Substitutions in a minibinder against a bacterial DUF1642 domain-containing protein

The target was a bacterial DUF1642 domain-containing protein: MVMPVKIKDLVDEMEGQMDEYNKYLNKETGQIIMVSVEDLSVAEESEEEDDFSQYPEWQREALQEALDVIISGEKYVELPDKWEIHEYSIMERFCASIENDSISDALFSAIRGKGAFRRFKDTLHRYGIEQEWYRFYKEALTVIAIQWCEENGIVYEPEA

The starting minibinder, and first template: QSIKEILIEIAIELIQELLEFIRRKRRRAEDGDDDNEEVEAAIEDAKKRAYYLVKLIRALRRQ

Here is the predicted structure of the unmutated complex.
Amino acid sequence: MVMPVKIKDLVDEMEGQMDEYNKYLNKETGQIIMVSVEDLSVAEESEEEDDFSQYPEWQREALQEALDVIISGEKYVELPDKWEIHEYSIMERFCASIENDSISDALFSAIRGKGAFRRFKDTLHRYGIEQEWYRFYKEALTVIAIQWCEENGIVYEPEA
Amino acid sequence: QSIKEILIEIAIELIQELLEFIRRKRRRAEDGDDDNEEVEAAIEDAKKRAYYLVKLIRALRRQ
């Protein structure tokens, strides 16, 4: 039986995005792996039987994992990235959810134009509602994670 | 916030610092750094540390 994926683990991985790494679910093991874009580039130019013996030992395991992602594409599903998450859209929905019109207006003003993310965070801090935002954001990511699992035929453990 | 979550956040921050260090070293090498062997060794050491921090995060999230 394939190990079920914990939605909390997916949400945690979706939140911690770094441009230098791609994240995949290995459908055979149920494990989420993080593979550098650099190692993927090396693997894309490599032969299927490459042993990477010209590389240091500590890097060979990572390169072998990257090669597996390249050649065994059906085994791996890439996690939702920042473009699929649509963080700005989540911010807009949060602003609209605020019952206090003065605070909601301040938040909407903060997210207009360049530098929106920083101004949004500063405004959250000013009004003391950072925890409300974190809860709202985690709930939005949970919905995305569940939809992603269902679209890809991934068995998952529900949250309690 | 649990101790595991704090350690993961620190590890992520350390990885980001290592990646910025690598980017800076690569830019200086393009500009004709005097010691390419020393720069390459520093980059390799930083990549190795980042690799083990990635493994640490994986272990913490699966325990």
């Amino acid at each position: 039986m394939v190990m079920p994926v914990k939605i909390k683990d997916l949400v945690d991985e979706m939140e911690g995005q770094m441009d230098e790494y791609n994240k995949y679910l290995n459908k055979e093991t149920g494990q989420i792996i993080m593979v550098s874009v650099e190692d993927l580039s090396v693997a894309e130019e490599s032969e299927e039987e490459d042993d990477f013996s010209q590389y240091p030992e500590w890097q060979r395991e990572a390169l072998q994992e990257a090669l597996d992602v390249i050649i065994s594409g059906e085994k791996y599903v890439e996690l939702p990235d920042k473009w699929e998450i649509h963080e700005y859209s989540i911010m807009e929905r949060f602003c609209a959810s605020i019952e206090n019109d003065s605070i909601s207006d301040a938040l909407f003003s903060a997210i207009r134009g360049k530098g929106a993310f920083r101004r949004f965070k500063d405004t959250l801090h000013r009004y003391g509602i950072e925890q409300e935002w974190y809860r709202f954001y985690k709930e939005a990511l949970t919905v995305i994670a569940i939809q992603w699992c269902e679209e890809n035929g991934i068995v998952y453990e529900p949250e309690a | 916030q649990s101790i595991k979550e704090i350690l993961i956040e620190i590890a992520i921050e350390l990885i980001q610092e290592l990646l910025e260090f690598i980017r800076r070293k690569r830019r200086r090498a393009e500009d004709g750094d005097d010691d390419n062997e020393e720069v390459e060794a520093a980059i390799e050491d930083a990549k190795k540390r980042a690799y083990y921090l990635v493994k640490l995060i994986r272990a913490l999230r699966r325990q």

All structures and effects on binding described here were predicted by computation, not measured.

The first design combined R23Y and R26K in the binder's first helix, where the arginines formed salt bridges with target E20 and E38, respectively. It was predicted to bind far more weakly and was dropped. It could not be placed reliably on the target. Losing the charge opposite E20 may have contributed, but the two effects were not separated.

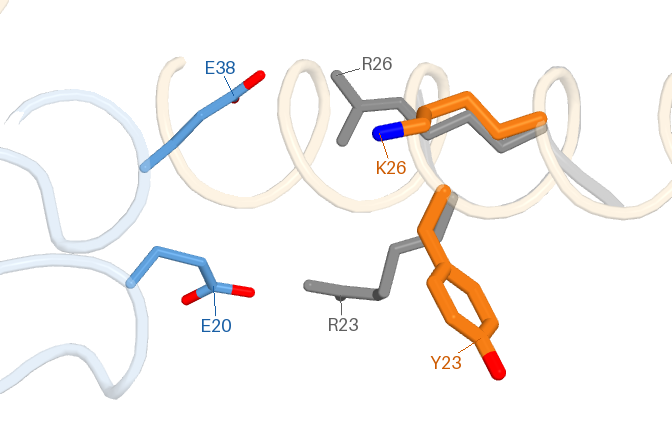
R23Y and R26K overlaid on the template's pose near target E20 and E38, with old side chains gray, new ones orange and target residues blue. Here and below, any dashes link polar atoms that lie close in one sampled model; a bond that most other predictions lack is treated as absent in the text.

Also in the first helix, K4R changed a lysine with no stable target contact, and L19H a leucine resting against target E20. This design was expected to be a much stronger binder and became the template. R4 still lacked a partner, while H19 packed against target E20 and Y21 and hydrogen-bonded to the latter. A ring offering both packing and a polar bond seemed the likelier source of the gain.

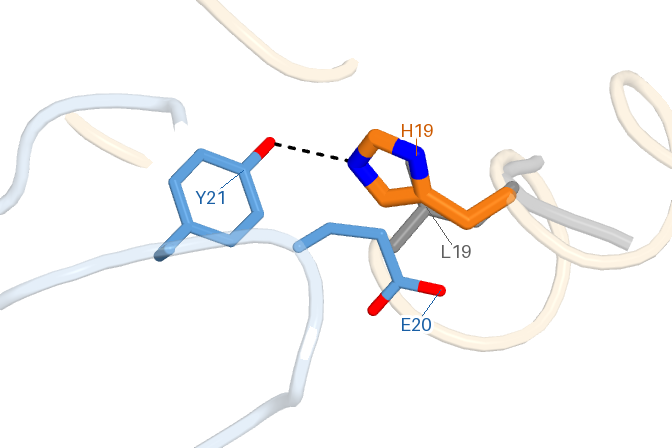
L19H beside target E20 and Y21.

R26F replaced the arginine paired with target E38, and R61K a second-helix arginine that bridged to target E13 near the like-charged K23. The pair was expected to reduce affinity sharply and was not kept. No dependable binding mode emerged, leaving the cause uncertain, though lysine lacks arginine's reach and broad hydrogen-bonding group.

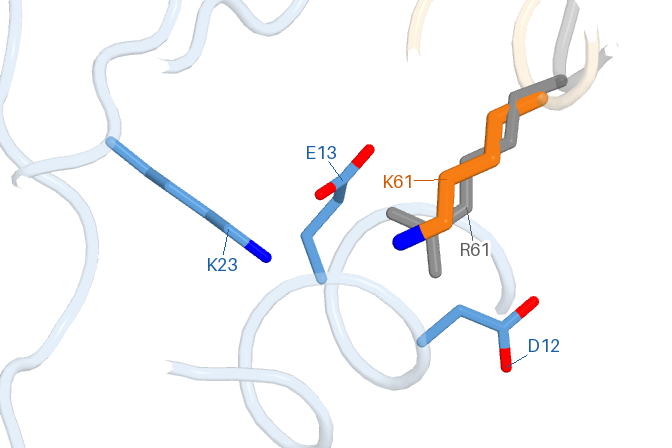
R61K overlaid on the template's pose near target D12, E13 and K23.

I12Y and I15L altered two first-helix isoleucines, one grazing target M18 and the other lying against M18 and Y21. Together they were predicted to be beneficial, and both entered the template. L15 kept the same partners, whereas Y12 spread over target G16, M18 and M34 and hydrogen-bonded to K23. The larger ring probably covered surface that isoleucine could not reach.

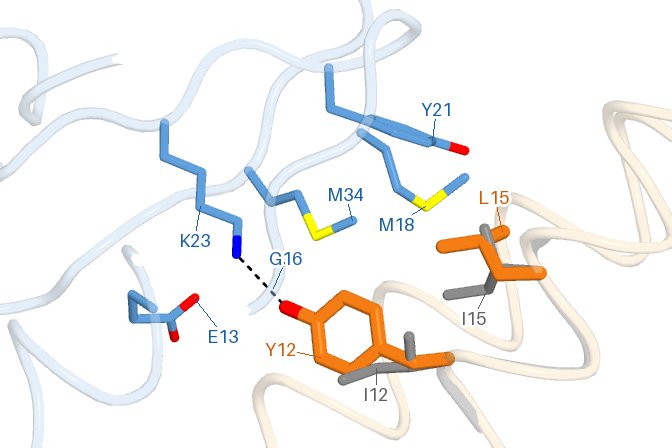
I12Y and I15L among target G16, M18, Y21, K23 and M34.

H19M replaced the histidine bonded to target Y21, while V54I enlarged a second-helix valine touching target Y21 and M34. The design was predicted to bind more weakly and was set aside. Both new residues retained their packing partners, but the hydrogen bond disappeared, a plausible cost. Binder Y12 also lost contact with target G16, and binder R61 traded packing against target D12 for a salt bridge with D9.

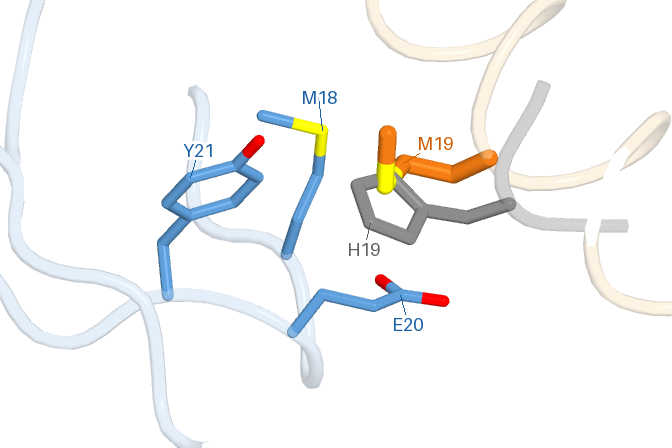
H19M with target M18, E20 and Y21.

D33G changed a binder loop residue with no regular target partner, and Y52R a second-helix tyrosine lying against target W58. The pair was predicted to be neutral, so the template stood. Neither new residue engaged the target, and binder Y51 lost its hydrogen bond to target E61. That bond and the ring at position 52 apparently contributed little.

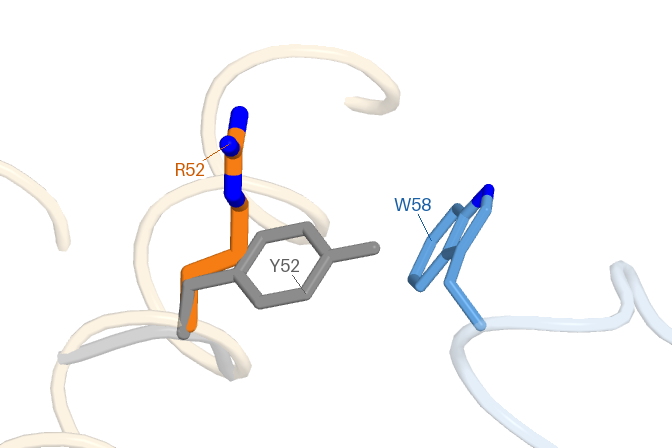
Y52R near target W58.

Y12F removed the hydroxyl bonded to target K23, and R26P replaced the arginine facing target E38. This design was expected to be a weaker binder and was discarded. F12 still touched target G16 and M18 but lost K23 and M34, while P26 made no lasting contact. The missing hydroxyl, proline's tendency to disrupt a helix, or both could have been responsible.

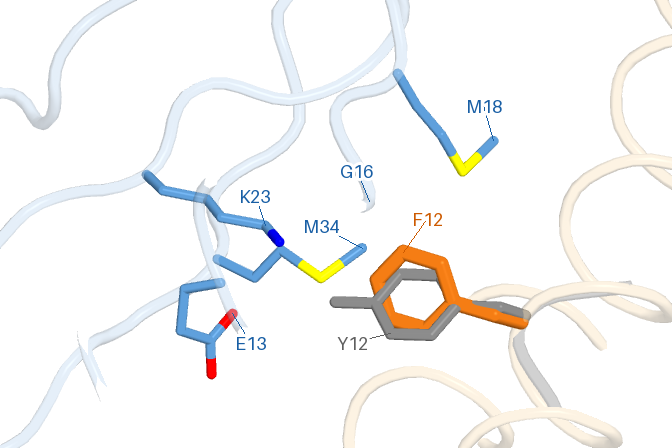
Y12F with target G16, M18, K23 and M34.

E5D shortened a first-helix glutamate that only brushed target K8. R58E reversed the charge of a second-helix arginine that touched target I33 and paired with E65. The substitutions were expected to enhance affinity and were carried forward. D5 formed a salt bridge with target K8, and E58 kept the I33 contact and hydrogen-bonded to the target's M34 backbone. Binder R4 also gained a bridge to target D9. These gains presumably outweighed the costs, which included placing E58 near the target's acidic E65 and losing the bridge from binder K55 to target E61.

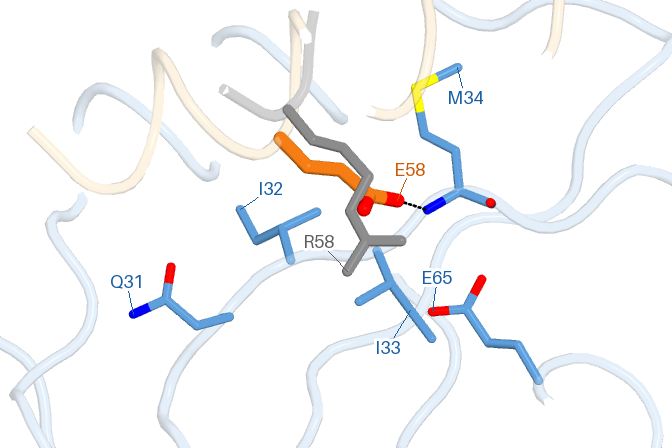
R58E with target I33, M34 and E65.

Y12I restored isoleucine where tyrosine now contacted target E13, M18, K23 and M34, and K48E changed a second-helix lysine resting on target W58. The combination was predicted to be deleterious and was rejected. E48 still touched W58, but I12 held no persistent contact, and binder R61 lost its bridge to target D9. Removal of the tyrosine looked the likelier cause.

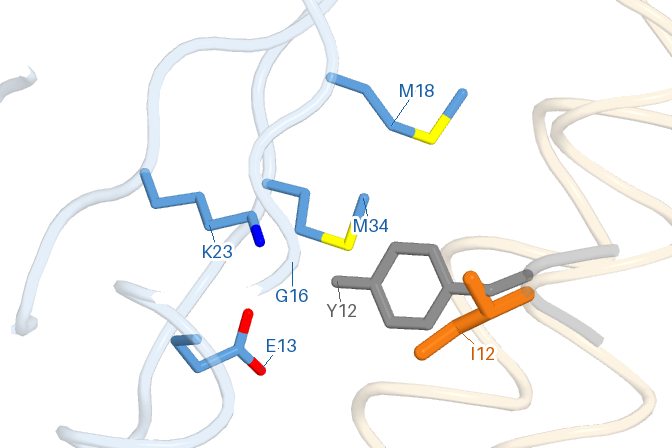
Y12I with target E13, M18, K23 and M34.

R26M removed the charge paired with target E38, while K48R exchanged the lysine on target W58. They were predicted to be harmless but were not adopted. R48 preserved the packing, and M26 found no partner. The bridge from position 26 therefore seemed dispensable, which cast suspicion on R23Y and R61K in the earlier designs.

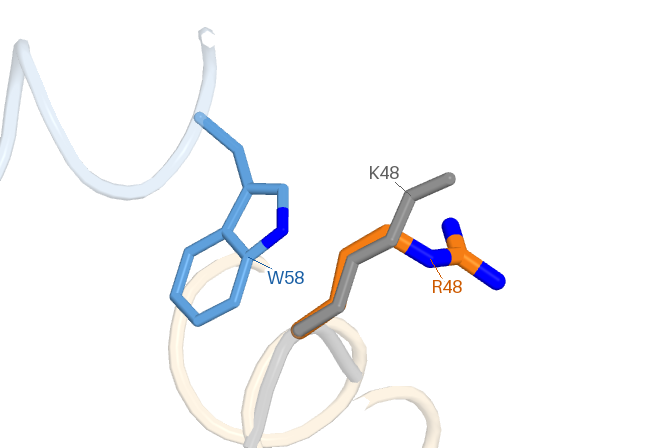
K48R beside target W58.

In the second helix, Y52M replaced the ring against target W58, and V54G removed the side chain against target Y21 and M34. The design was predicted to bind about as tightly as the template, which was retained. M52 made no stable contact, and G54 only skimmed M34, suggesting that neither original side chain was essential.

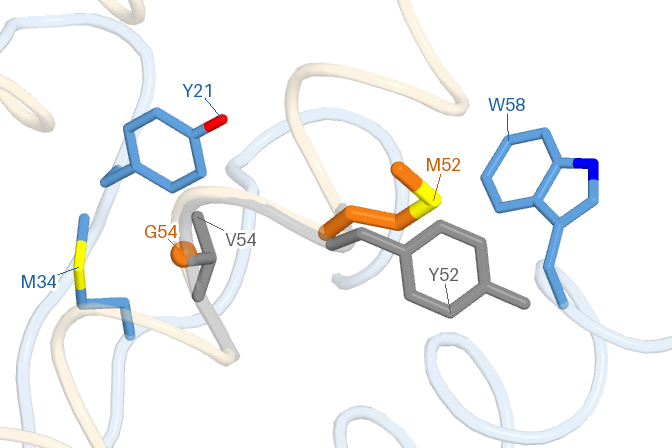
Y52M and V54G with target Y21, M34 and W58.

E44M changed a second-helix glutamate at the fringe of target P56 and W58. Y51D replaced a tyrosine that lay against target W58 and A62 and hydrogen-bonded to E61. The pair was predicted to be neutral and was left out. Both new residues packed against W58, while position 51 lost its other partners. Either those contacts mattered little or methionine compensated for them.

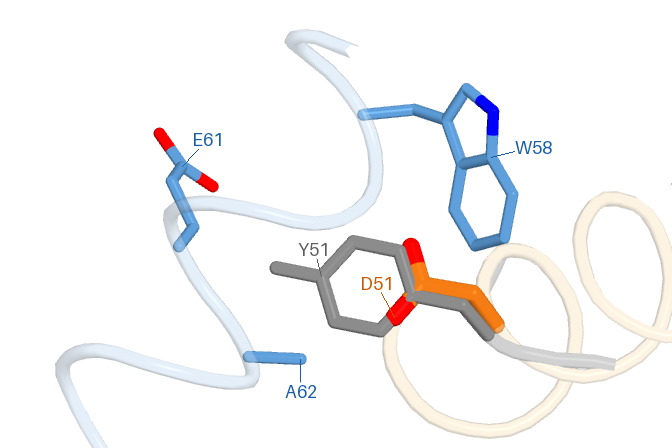
Y51D with target W58, E61 and A62.

E44F and K48Y put aromatic rings in place of the glutamate grazing target P56 and W58 and the lysine lying on W58. Affinity was expected to stay about the same, and the template was unchanged. F44 settled against both target residues and Y48 against W58, so extra packing on this patch appeared to offer little.

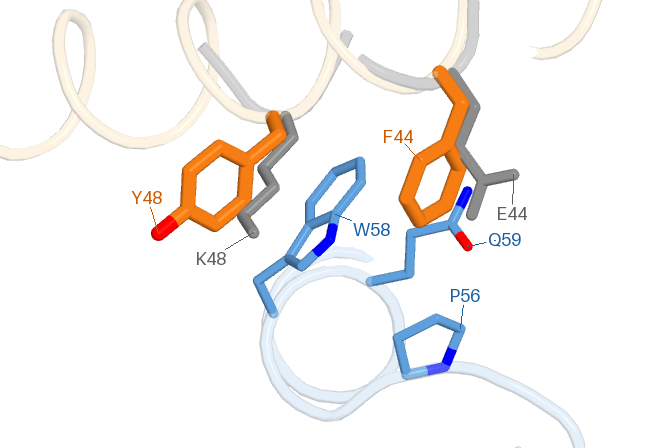
E44F and K48Y with target P56, W58 and Q59.

R26Y replaced the arginine bridging to target E38, and Q63F the binder's terminal glutamine, which made a backbone hydrogen bond to target K6. These were predicted to be harmless, and neither was kept. Y26 did not engage the target, and binder Y51 lost its bond to target E61. F63 preserved the K6 bond, presumably because it did not depend on the side chain.

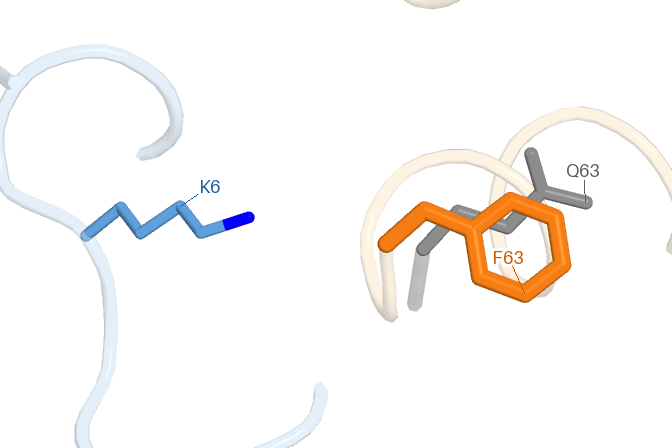
Q63F beside target K6.

Y12L and Y51V exchanged two binder tyrosines for aliphatic residues. The first had contacted target E13, M18, K23 and M34, and the second W58, E61 and A62. The design was expected to be a far weaker binder and was abandoned. No trustworthy pose was available to explain this, but the earlier tolerance of Y51D pointed toward the loss of Y12.

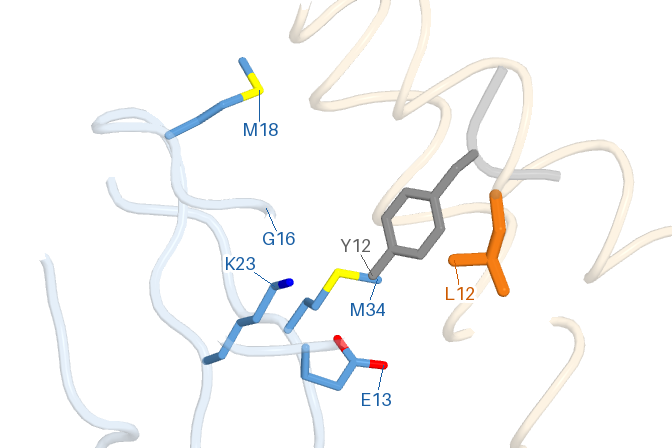
Y12L overlaid on the template's pose near target E13, M18, K23 and M34.

N36D altered a second-helix asparagine without a stable target contact, and K48E again replaced the lysine on target W58. The pair was predicted to be neutral, leaving the template in place. D36 remained unengaged and E48 kept the packing. This strengthened the inference that Y12I had caused the loss when paired with K48E.

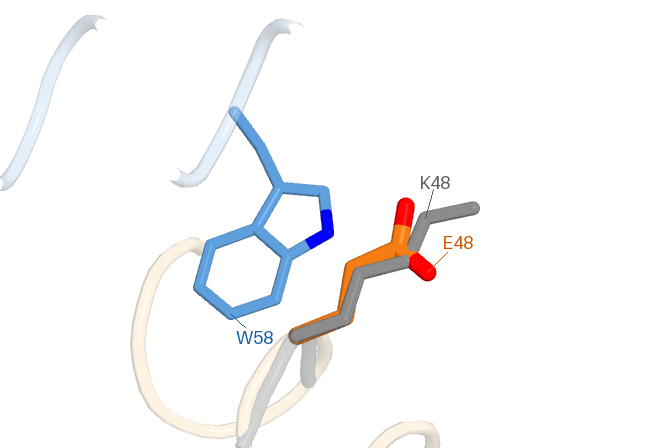
K48E beside target W58.

Y51H replaced the tyrosine contacting target W58, E61 and A62, and E58Y the glutamate touching target I33 and bonded to the M34 backbone. Together they were predicted to be harmful and were not retained. H51 packed against target W58 and bonded to its backbone. Y58 touched target E13, I32, I33 and M34 and bonded to E13, but lacked the M34 backbone bond. Binder Q63 also lost its bond to target K6, and binder K55 switched from target E65 to E61. The wider packing perhaps could not repay the lost backbone bonds.

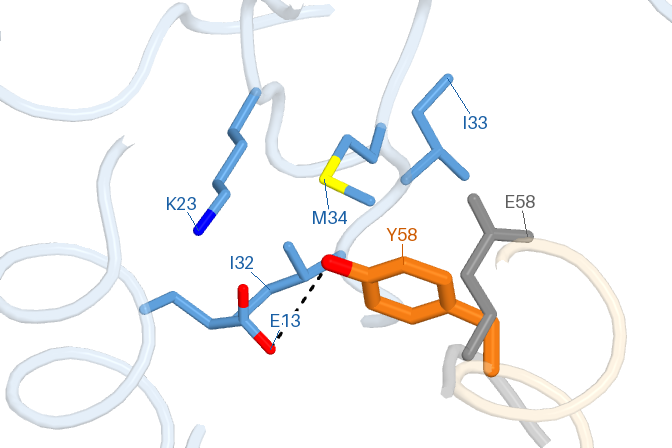
E58Y with target E13, I32, I33 and M34.

The best design carried K4R, E5D, I12Y, I15L, L19H and R58E and was predicted to bind far more tightly than the starting minibinder: QSIRDILIEIAYELLQELHEFIRRKRRRAEDGDDDNEEVEAAIEDAKKRAYYLVKLIEALRRQ

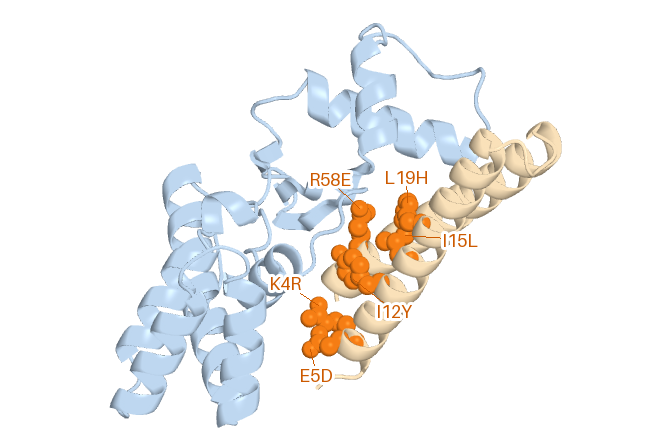
The whole final complex, with the target pale blue, the binder pale orange and side chains that differ from the start as orange spheres.

Overall, the predictions favored tyrosine at binder position 12, covering target M18 and M34 while hydrogen-bonding to E13 and K23, and histidine at 19, bonding to target Y21. They also favored aspartate at 5 opposite target K8 together with glutamate at 58 against the target's M34 backbone. Arginines at 23 and 61 seemed worth preserving, the former for target E20 and the latter for the acidic cluster of D9, D12 and E13. Because substitutions came in pairs, these assignments remained inferences, and the separate value of binder R4 and L15 was unresolved.

The predictions disfavored designs with phenylalanine or aliphatic residues at binder position 12, methionine at 19, proline within the first helix or tyrosine at 58. Binder positions 44, 48 and 52, around target W58, tolerated varied side chains, but adding aromatic bulk at 44 and 48 brought no predicted gain.